# Tuning an antibody against an S-layer homology domain

The target is an S-layer homology domain-containing protein from Kocuria palustris, or possibly one domain of it. The binder is an antibody Fv.

Target sequence: GWSDGTFRPNENIHRDAMAAVAYRMAGSPAYTPPRVSPYRDVAPGSQFYKEITWARSQGLLTGWADGTFRPTADIDRNATAALLYRMSGSPAYTA

Starting design: VH: QVQLKESGPGLVAPSQSLSITCTVSGFSLTSRGVHWVRQPPGKGLEWLGIIFGDGFKSYDSALMSRLSISKDNSKSQVFLKMNSLQSTDTAMYYCASSDSPGYQYLQYWGQGTLVTVSA VL: DVLMTQTPLSLPVSLGDQASISCRSSQILGLFDGESELEWYLQKPGQSPKLLIYKVSNRFSGVPDRFSGSGSGTDFTLKISGVEAEDLGVYYCFQSSQLPLTFGGGTQLEIK

Modelled complex:
Amino acid sequence: GWSDGTFRPNENIHRDAMAAVAYRMAGSPAYTPPRVSPYRDVAPGSQFYKEITWARSQGLLTGWADGTFRPTADIDRNATAALLYRMSGSPAYTA
Amino acid sequence: QVQLKESGPGLVAPSQSLSITCTVSGFSLTSRGVHWVRQPPGKGLEWLGIIFGDGFKSYDSALMSRLSISKDNSKSQVFLKMNSLQSTDTAMYYCASSDSPGYQYLQYWGQGTLVTVSA
Amino acid sequence: DVLMTQTPLSLPVSLGDQASISCRSSQILGLFDGESELEWYLQKPGQSPKLLIYKVSNRFSGVPDRFSGSGSGTDFTLKISGVEAEDLGVYYCFQSSQLPLTFGGGTQLEIK
Repeated sequence: GWSDGTFRPNENIHRDAMAAVAYRMAGSPAYTPPRVSPYRDVAPGSQFYKEITWARSQGLLTGWADGTFRPTADIDRNATAALLYRMSGSPAYTA
Repeated sequence: QVQLKESGPGLVAPSQSLSITCTVSGFSLTSRGVHWVRQPPGKGLEWLGIIFGDGFKSYDSALMSRLSISKDNSKSQVFLKMNSLQSTDTAMYYCASSDSPGYQYLQYWGQGTLVTVSA
Repeated sequence: DVLMTQTPLSLPVSLGDQASISCRSSQILGLFDGESELEWYLQKPGQSPKLLIYKVSNRFSGVPDRFSGSGSGTDFTLKISGVEAEDLGVYYCFQSSQLPLTFGGGTQLEIK
């Protein structure tokens, strides 16, 4: 499972799923998502809403200037690596 | 030709509310977003928020508890409201928009309206 | 939120000099699509800001070719080759990659 920390480097993943992965890697910290969504395409109560808004609060996955998160867009290998690097080196994340 | 014009109260007392109207022409408010930007005297530009064509809104994080943006599409008017004014809210207030619905770079600007918060 | 840091705050030049203004973002711009949404504006005294550069390096219509933008990731530069008197004013970088949108603190270009 995810507890082994592995990720397949050549496989694309949806951005919403990547937020869930990042949340679990961080240890599923206690977090209360905002009542009003910061994204026009991610409603409160949608799958991964907590994880998406948590990832935003950590600066790990952020949206576009049109107000979208694009939850079903693929995140490519380079963006995945950059995200994982930020998670490993971030003071807020590692503390 | 795209034009935006701000109309505001000029002088407002502390703790009161600010209301500014941006009147637009040359585009439909349903097709493009309108941004609010302010500039305190002698200081830099500060982005305040946007209302999109479909009515979705986003605000500066530090000010969002005091800001409200709304619009009347049929009157081509966008409204900025800011509550609990302080002297540090004294600024030139601008509305701005892009040339197309897909971009948020600020091509068109109003002339601005000065709001002074003073007892 | 993305913090935009401009340097220098004040840039005195002689007419005809090259000027270089730096803008640094606290987060990578364009991480997911490779395309940074970074703009430069000029505000002359008593005027509204005017767009000069969009998407890092694209000159807006009517902007002279002495203005050039470059950069990627977190580091961006505006260069002005052969500064003219009409170029004087305050330059702002602006990230339009993600909400909330944010300006840099400004760089005042002024005559020595």

The site combines loops, around Y39 and R40 and from T62 to D66, with helix residues such as R15 and A79. Binder residues carry H: or L: for the heavy or light chain, and target residues have no prefix. Numbering runs sequentially along each chain.

Every structure and binding outcome here is a computed prediction, not a laboratory measurement. Each mutant is built on and compared with the baseline, the best design so far.

## 1. L:I28D

L:I28, in CDR-L1, makes no steady target contact. Would an aspartate here give a stronger or a weaker candidate? Weaker, the prediction suggests. The mutant has no reliable pose, and the contacts don't explain the loss.

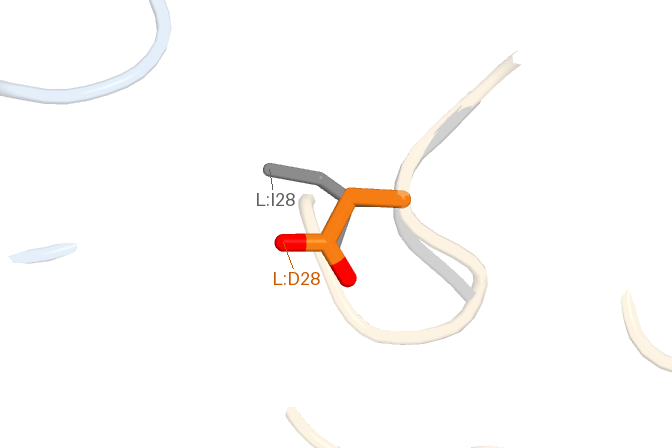
L:I28D overlaid on the baseline pose, with the old side chain gray, the new one orange, and no target residue (blue in other close-ups) near enough to draw. Each close-up shows one of several predicted models, with close polar atoms joined by dashes; the text follows the consensus of the predictions, so the two can differ.

## 2. L:D33A+L:S97V+L:Q98D

L:D33 hydrogen-bonds to W64, L:S97 pairs backbones with A65, and L:Q98 packs against and hydrogen-bonds to T62. Does changing all three strengthen or weaken the modelled complex? It weakens it greatly, leaving no dependable pose. Disturbing so much of the hold on one loop may be too costly, but no single mutation can be blamed.

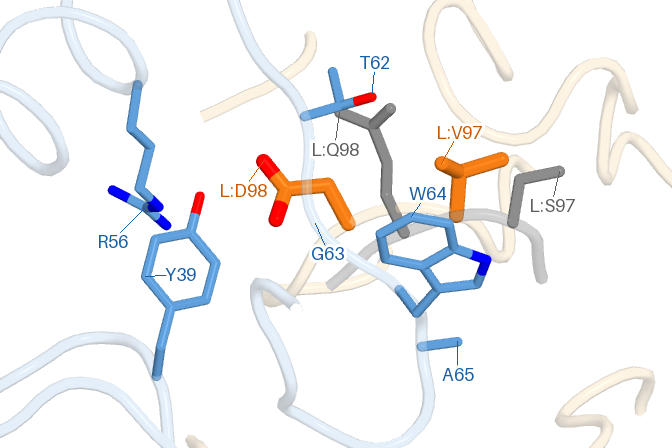
L:S97V and L:Q98D with target Y39, R56 and T62 through A65.

## 3. H:F52W

H:F52, in CDR-H2, lies against R40 and D66. True or false: tryptophan would boost predicted affinity. False; it drops sharply, and the docking becomes uncertain. The larger indole may not fit where the phenyl ring does.

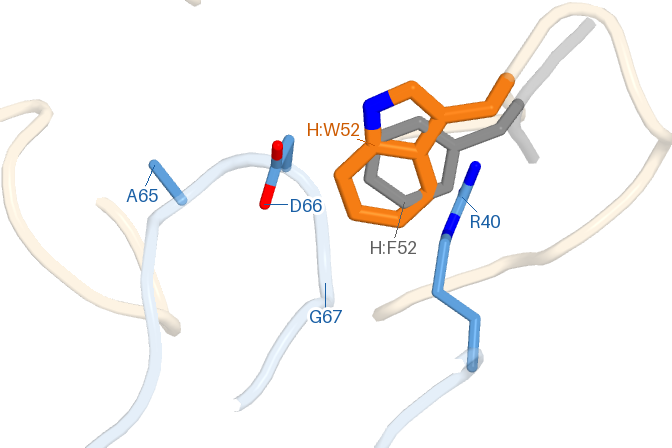
H:F52W with target R40, A65, D66 and G67.

## 4. L:S96N

L:S96, in CDR-L3, only grazes A65. Does asparagine leave predicted binding better or worse? Neither; it looks about equal, and the baseline stands. Asparagine grazes A65 too, so this swap probably changes little at the interface.

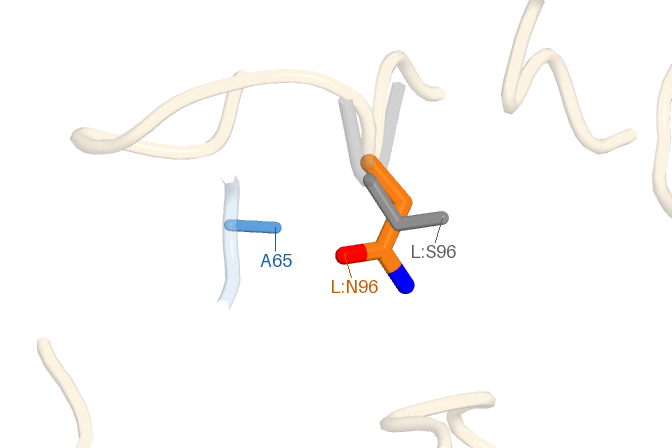
L:S96N beside target A65.

## 5. H:Q107D+L:L31N

H:Q107, in CDR-H3, has no steady contact, while L:L31 brushes A79, A82 and R86. Is this pair harmful or helpful? Helpful, by the prediction, and both mutations join the baseline.

L:N31 hydrogen-bonds to T62 and the G63 backbone and packs against W64. Next door, L:F32 trades L61 for A82, and L:D33 loses its bond to W64. An amide can satisfy exposed polar loop atoms as leucine cannot. That is a plausible reason, since H:D107 stays off the target, but neither mutation is tested alone.

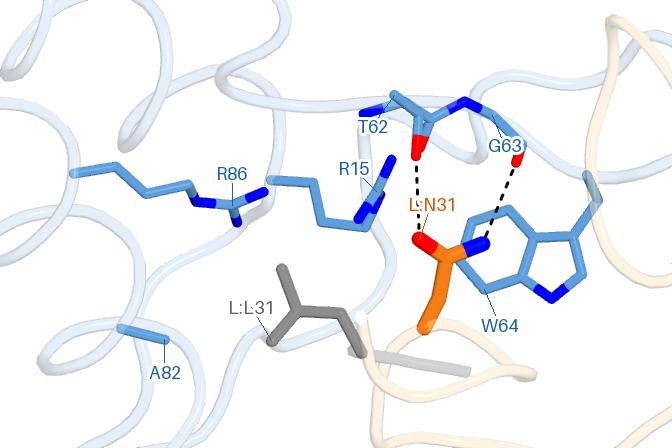
L:L31N with target R15, T62, G63, W64, A82 and R86.

## 6. H:D54T+H:P101D+L:F32L

H:D54 forms a salt bridge with R40, H:P101 has no steady contact, and L:F32 rests on A79 and A82. Is this mutant worth pursuing? No, it is predicted to bind far worse, with no trustworthy pose. Losing the charge opposite R40 is one suspect, and replacing a loop-stiffening proline is another.

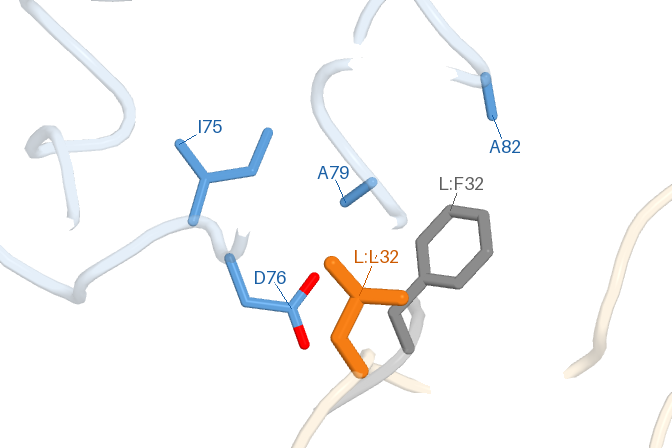
L:F32L overlaid on the baseline pose, with target I75, D76, A79 and A82.

## 7. H:F56I

H:F56 packs against Y39 and R40. Would isoleucine make a stronger or a weaker candidate? Much weaker in the model, which finds no convincing pose. A branched aliphatic side chain probably cannot replace a flat ring against the arginine.

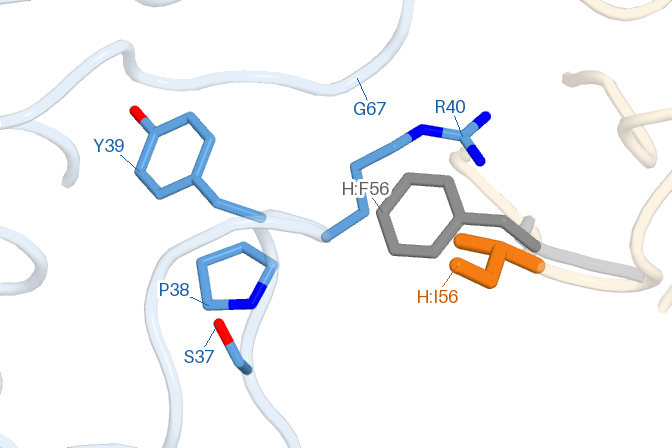
H:F56I overlaid on the baseline pose, with target S37 through R40 and G67.

## 8. H:F56W

H:F56 is again the starting point, against Y39 and R40. Does tryptophan strengthen or weaken the predicted complex? It strengthens it, and H:F56W is carried forward. The indole keeps R40 and reaches G67, though Y39 is no longer a steady partner. Together with the isoleucine result, this suggests a site that rewards a broad aromatic face.

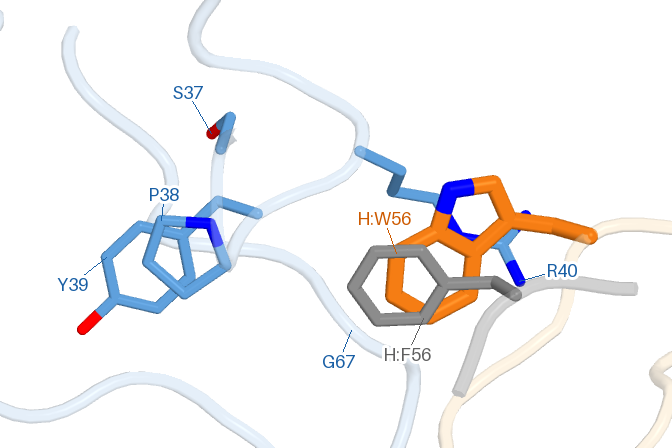
H:F56W with target S37 through R40 and G67.

## 9. L:Q98V

L:Q98 both hydrogen-bonds to and packs against T62. True or false: valine would raise computed affinity. False; it stays about level, so glutamine remains. Valine keeps the packing without the hydrogen bond, while H:W56 regains Y39. That bond appears dispensable.

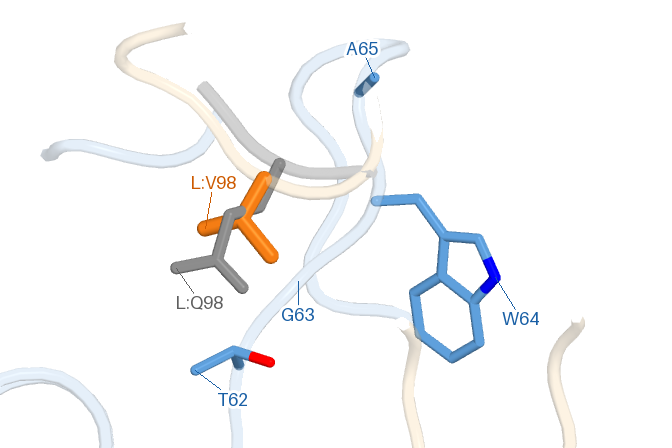
L:Q98V with target T62 through A65.

## 10. H:F52I+H:W56I

H:F52 sits on D66, and H:W56 on R40 and G67. Do two isoleucines leave modelled binding better or worse? Far worse, with no reliable pose. Isoleucine at H:56 has already cost heavily alone, so this says little about H:52 itself.

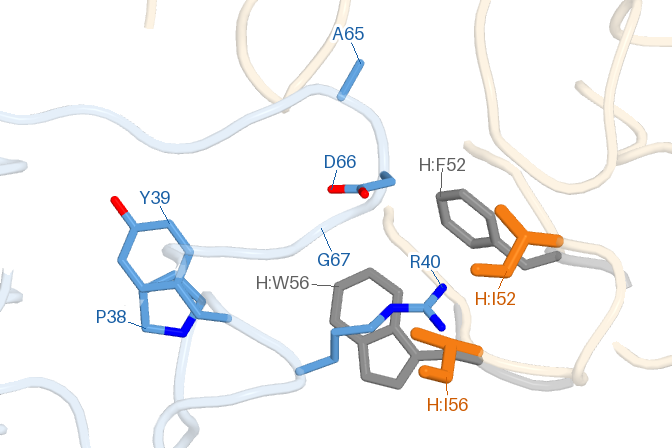
H:F52I and H:W56I overlaid on the baseline pose, with target P38 through R40 and A65 through G67.

## 11. L:N31T+L:S96T+L:S97A

L:N31 hydrogen-bonds to T62 and to the T62 and G63 backbone. L:S96 grazes A65, and L:S97 pairs with its backbone. Is this trio harmful or helpful? Harmful, the prediction says.

L:T31 merely packs against T62, L:T96 still grazes A65, and L:A97 only brushes G63 through A65. The lost hydrogen bonds likely explain the decline, though each mutation's share is unknown.

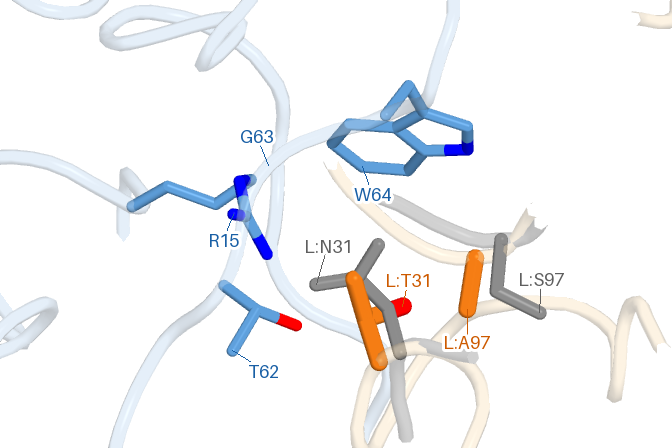
L:N31T and L:S97A with target R15, T62, G63 and W64.

## 12. L:G34R

L:G34, in CDR-L1, has no side chain and no steady contact. Is an arginine here worth pursuing? Yes, it is predicted to bind better and becomes the baseline.

L:R34 hydrogen-bonds to T62 and the T62 and G63 backbone, and packs against W64, while L:N31 gives up G63. Arginine's reach and hydrogen-bond donors suit an exposed loop, apparently enough to outweigh the nearby positive charge of R15.

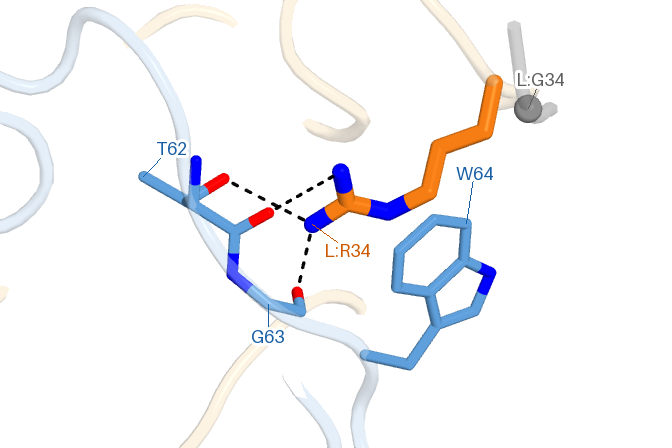
L:G34R with target T62, G63 and W64.

## 13. H:F52W+L:S97T

H:F52 packs against D66, and L:S97 pairs backbones with A65. Would this mutant be a stronger or a weaker candidate? Far weaker, as computed. Both contacts survive, so they don't explain the drop. H:F52W is the natural suspect, having done badly alone on the starting design.

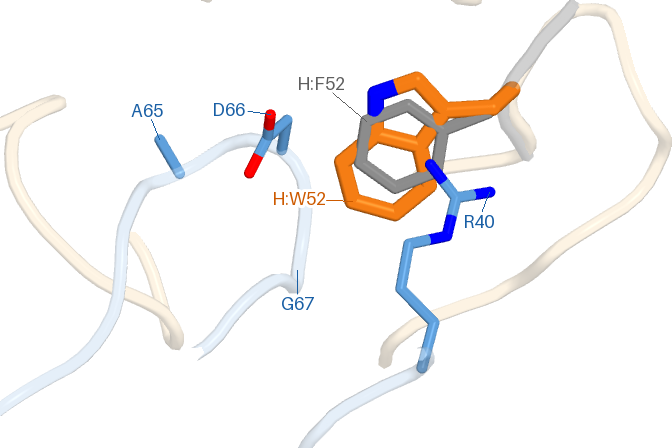
H:F52W with target R40, A65, D66 and G67.

## 14. H:F52D+L:R34Q+L:S96P

H:F52 rests on D66, L:R34 holds T62 through W64, and L:S96 grazes A65. Does this set strengthen or weaken the modelled complex? It weakens it severely, and no clear pose emerges. Aspartate could repel D66, glutamine has less reach than arginine, and proline could distort CDR-L3. Any of these might contribute.

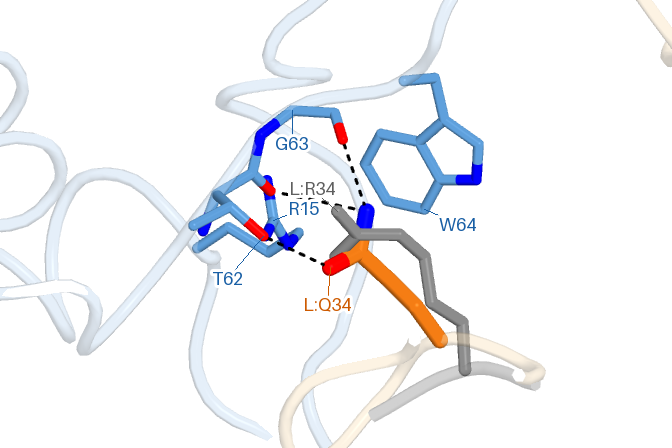
L:R34Q with target R15, T62, G63 and W64.

## 15. L:S97H

L:S97 meets A65 through its backbone. True or false: histidine would boost predicted affinity. False; it goes down. The backbone bond persists and L:R34 is no longer close to R15, so the contacts offer no explanation. Serine may simply suit the shape of CDR-L3 better.

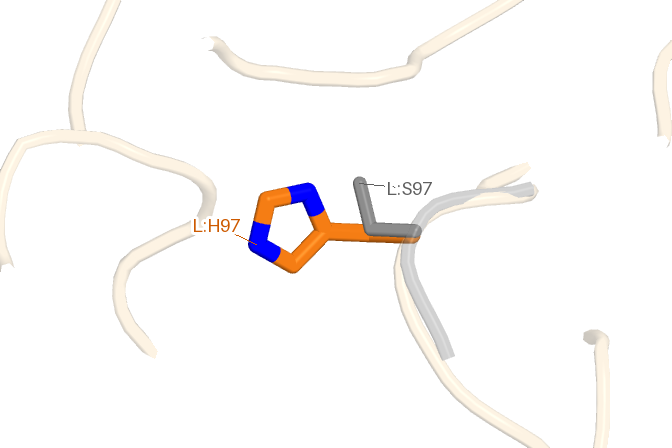
L:S97H, with no target residue near enough to draw.

## 16. H:D54Y+L:I28Y

H:D54 is salt-bridged to R40, and L:I28 now lightly touches R86. Do two tyrosines leave predicted binding better or worse? Much worse, without a dependable pose. As in mutant 6, the salt bridge is removed, which hints that it matters, although H:D54 is never changed alone.

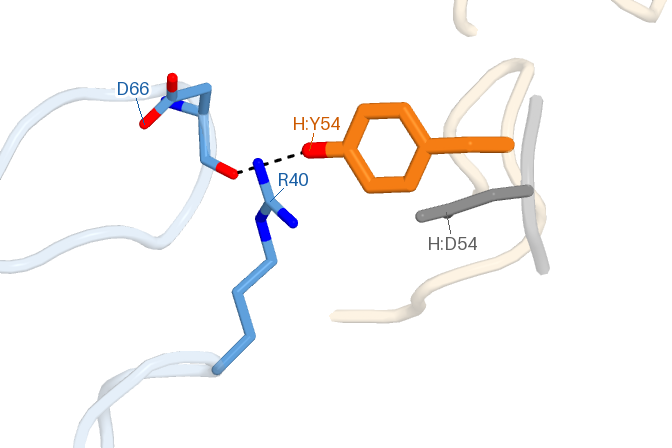
H:D54Y with target R40 and D66.

## 17. H:W56L+L:N31L+L:S97T

H:W56 covers R40 and G67, L:N31 now hydrogen-bonds to the L60 backbone, and L:S97 pairs with A65. Is this combination harmful or helpful? Very harmful in the model, which cannot place the mutant reliably. Losing both the aromatic face and the amide is a likely cause, but the effects can't be separated.

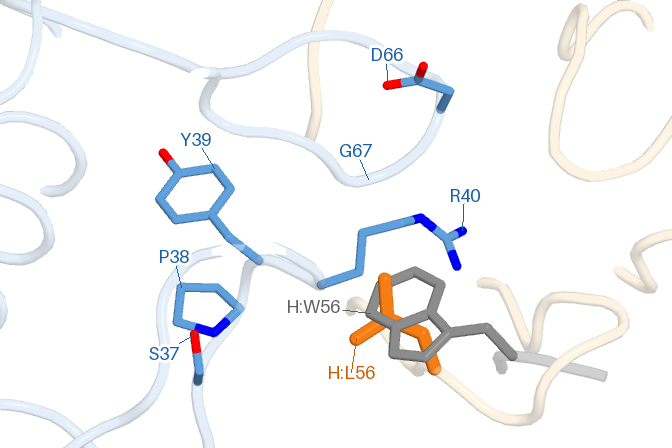
H:W56L with target S37 through R40, D66 and G67.

## 18. H:G102K+L:I28D+L:F32V

H:G102 skims D66, L:I28 skims R86, and L:F32 packs against A79, A82 and L83. Is this mutant worth pursuing? Yes, it is predicted to bind better, and all three mutations are kept.

L:D28 forms a salt bridge with R86, L:V32 keeps the same helix contacts, and H:K102 has no steady partner. L:N31 gains backbone hydrogen bonds involving G59 and R86, and L:R34 is no longer close to R15. L:I28D hurt when tried alone on the starting design, so context seems to matter. Perhaps the smaller valine lets CDR-L1 settle toward R86, but no mutation here can claim sole credit.

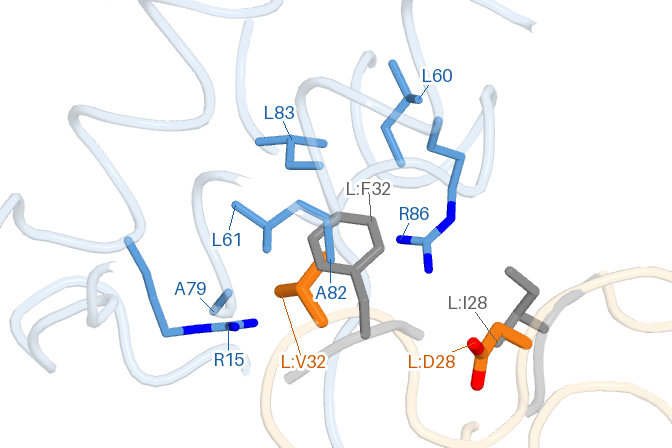
L:F32V and L:I28D with target R15, L60, L61, A79, A82, L83 and R86.

## What this target wants

Mutant 18 is the best design overall, with a confidently modelled interface and far better predicted binding than the start. It carries H:F56W+H:G102K+H:Q107D+L:I28D+L:L31N+L:F32V+L:G34R.

Final design: VH: QVQLKESGPGLVAPSQSLSITCTVSGFSLTSRGVHWVRQPPGKGLEWLGIIFGDGWKSYDSALMSRLSISKDNSKSQVFLKMNSLQSTDTAMYYCASSDSPKYQYLDYWGQGTLVTVSA VL: DVLMTQTPLSLPVSLGDQASISCRSSQDLGNVDRESELEWYLQKPGQSPKLLIYKVSNRFSGVPDRFSGSGSGTDFTLKISGVEAEDLGVYYCFQSSQLPLTFGGGTQLEIK

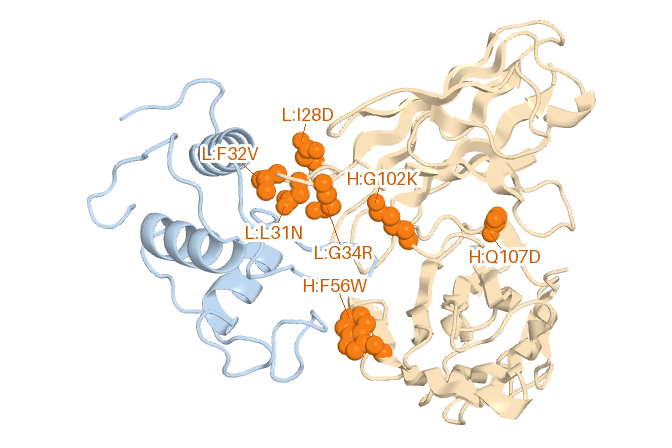
The final complex, with the target pale blue, the binder pale orange, and side chains that differ from the start as orange spheres.

On the heavy chain, the predictions favor a broad aromatic at H:56, where tryptophan finally covers P38, Y39, R40 and G67. They also favor keeping phenylalanine at H:52 against D66 and, less directly, aspartate at H:54 opposite R40.

On the light chain, they favor long or polar hydrogen-bonding side chains facing G59 through W64: arginine at L:34 and probably asparagine at L:31. A compact hydrophobic residue at L:32 fits the A79, A82 and L83 patch. In the final setting, aspartates at L:28 and L:33 pair with R86 and R15. Serine at L:97 keeps its backbone against A65, with H:Q104 and L:L99 packing there too, while L:96 and L:98 each tolerate a swap.

The predictions disfavor aliphatic side chains at H:56, tryptophan at H:52 and histidine at L:97. They also counsel against removing the acid facing R40, or adding one at L:28 without a partner in reach.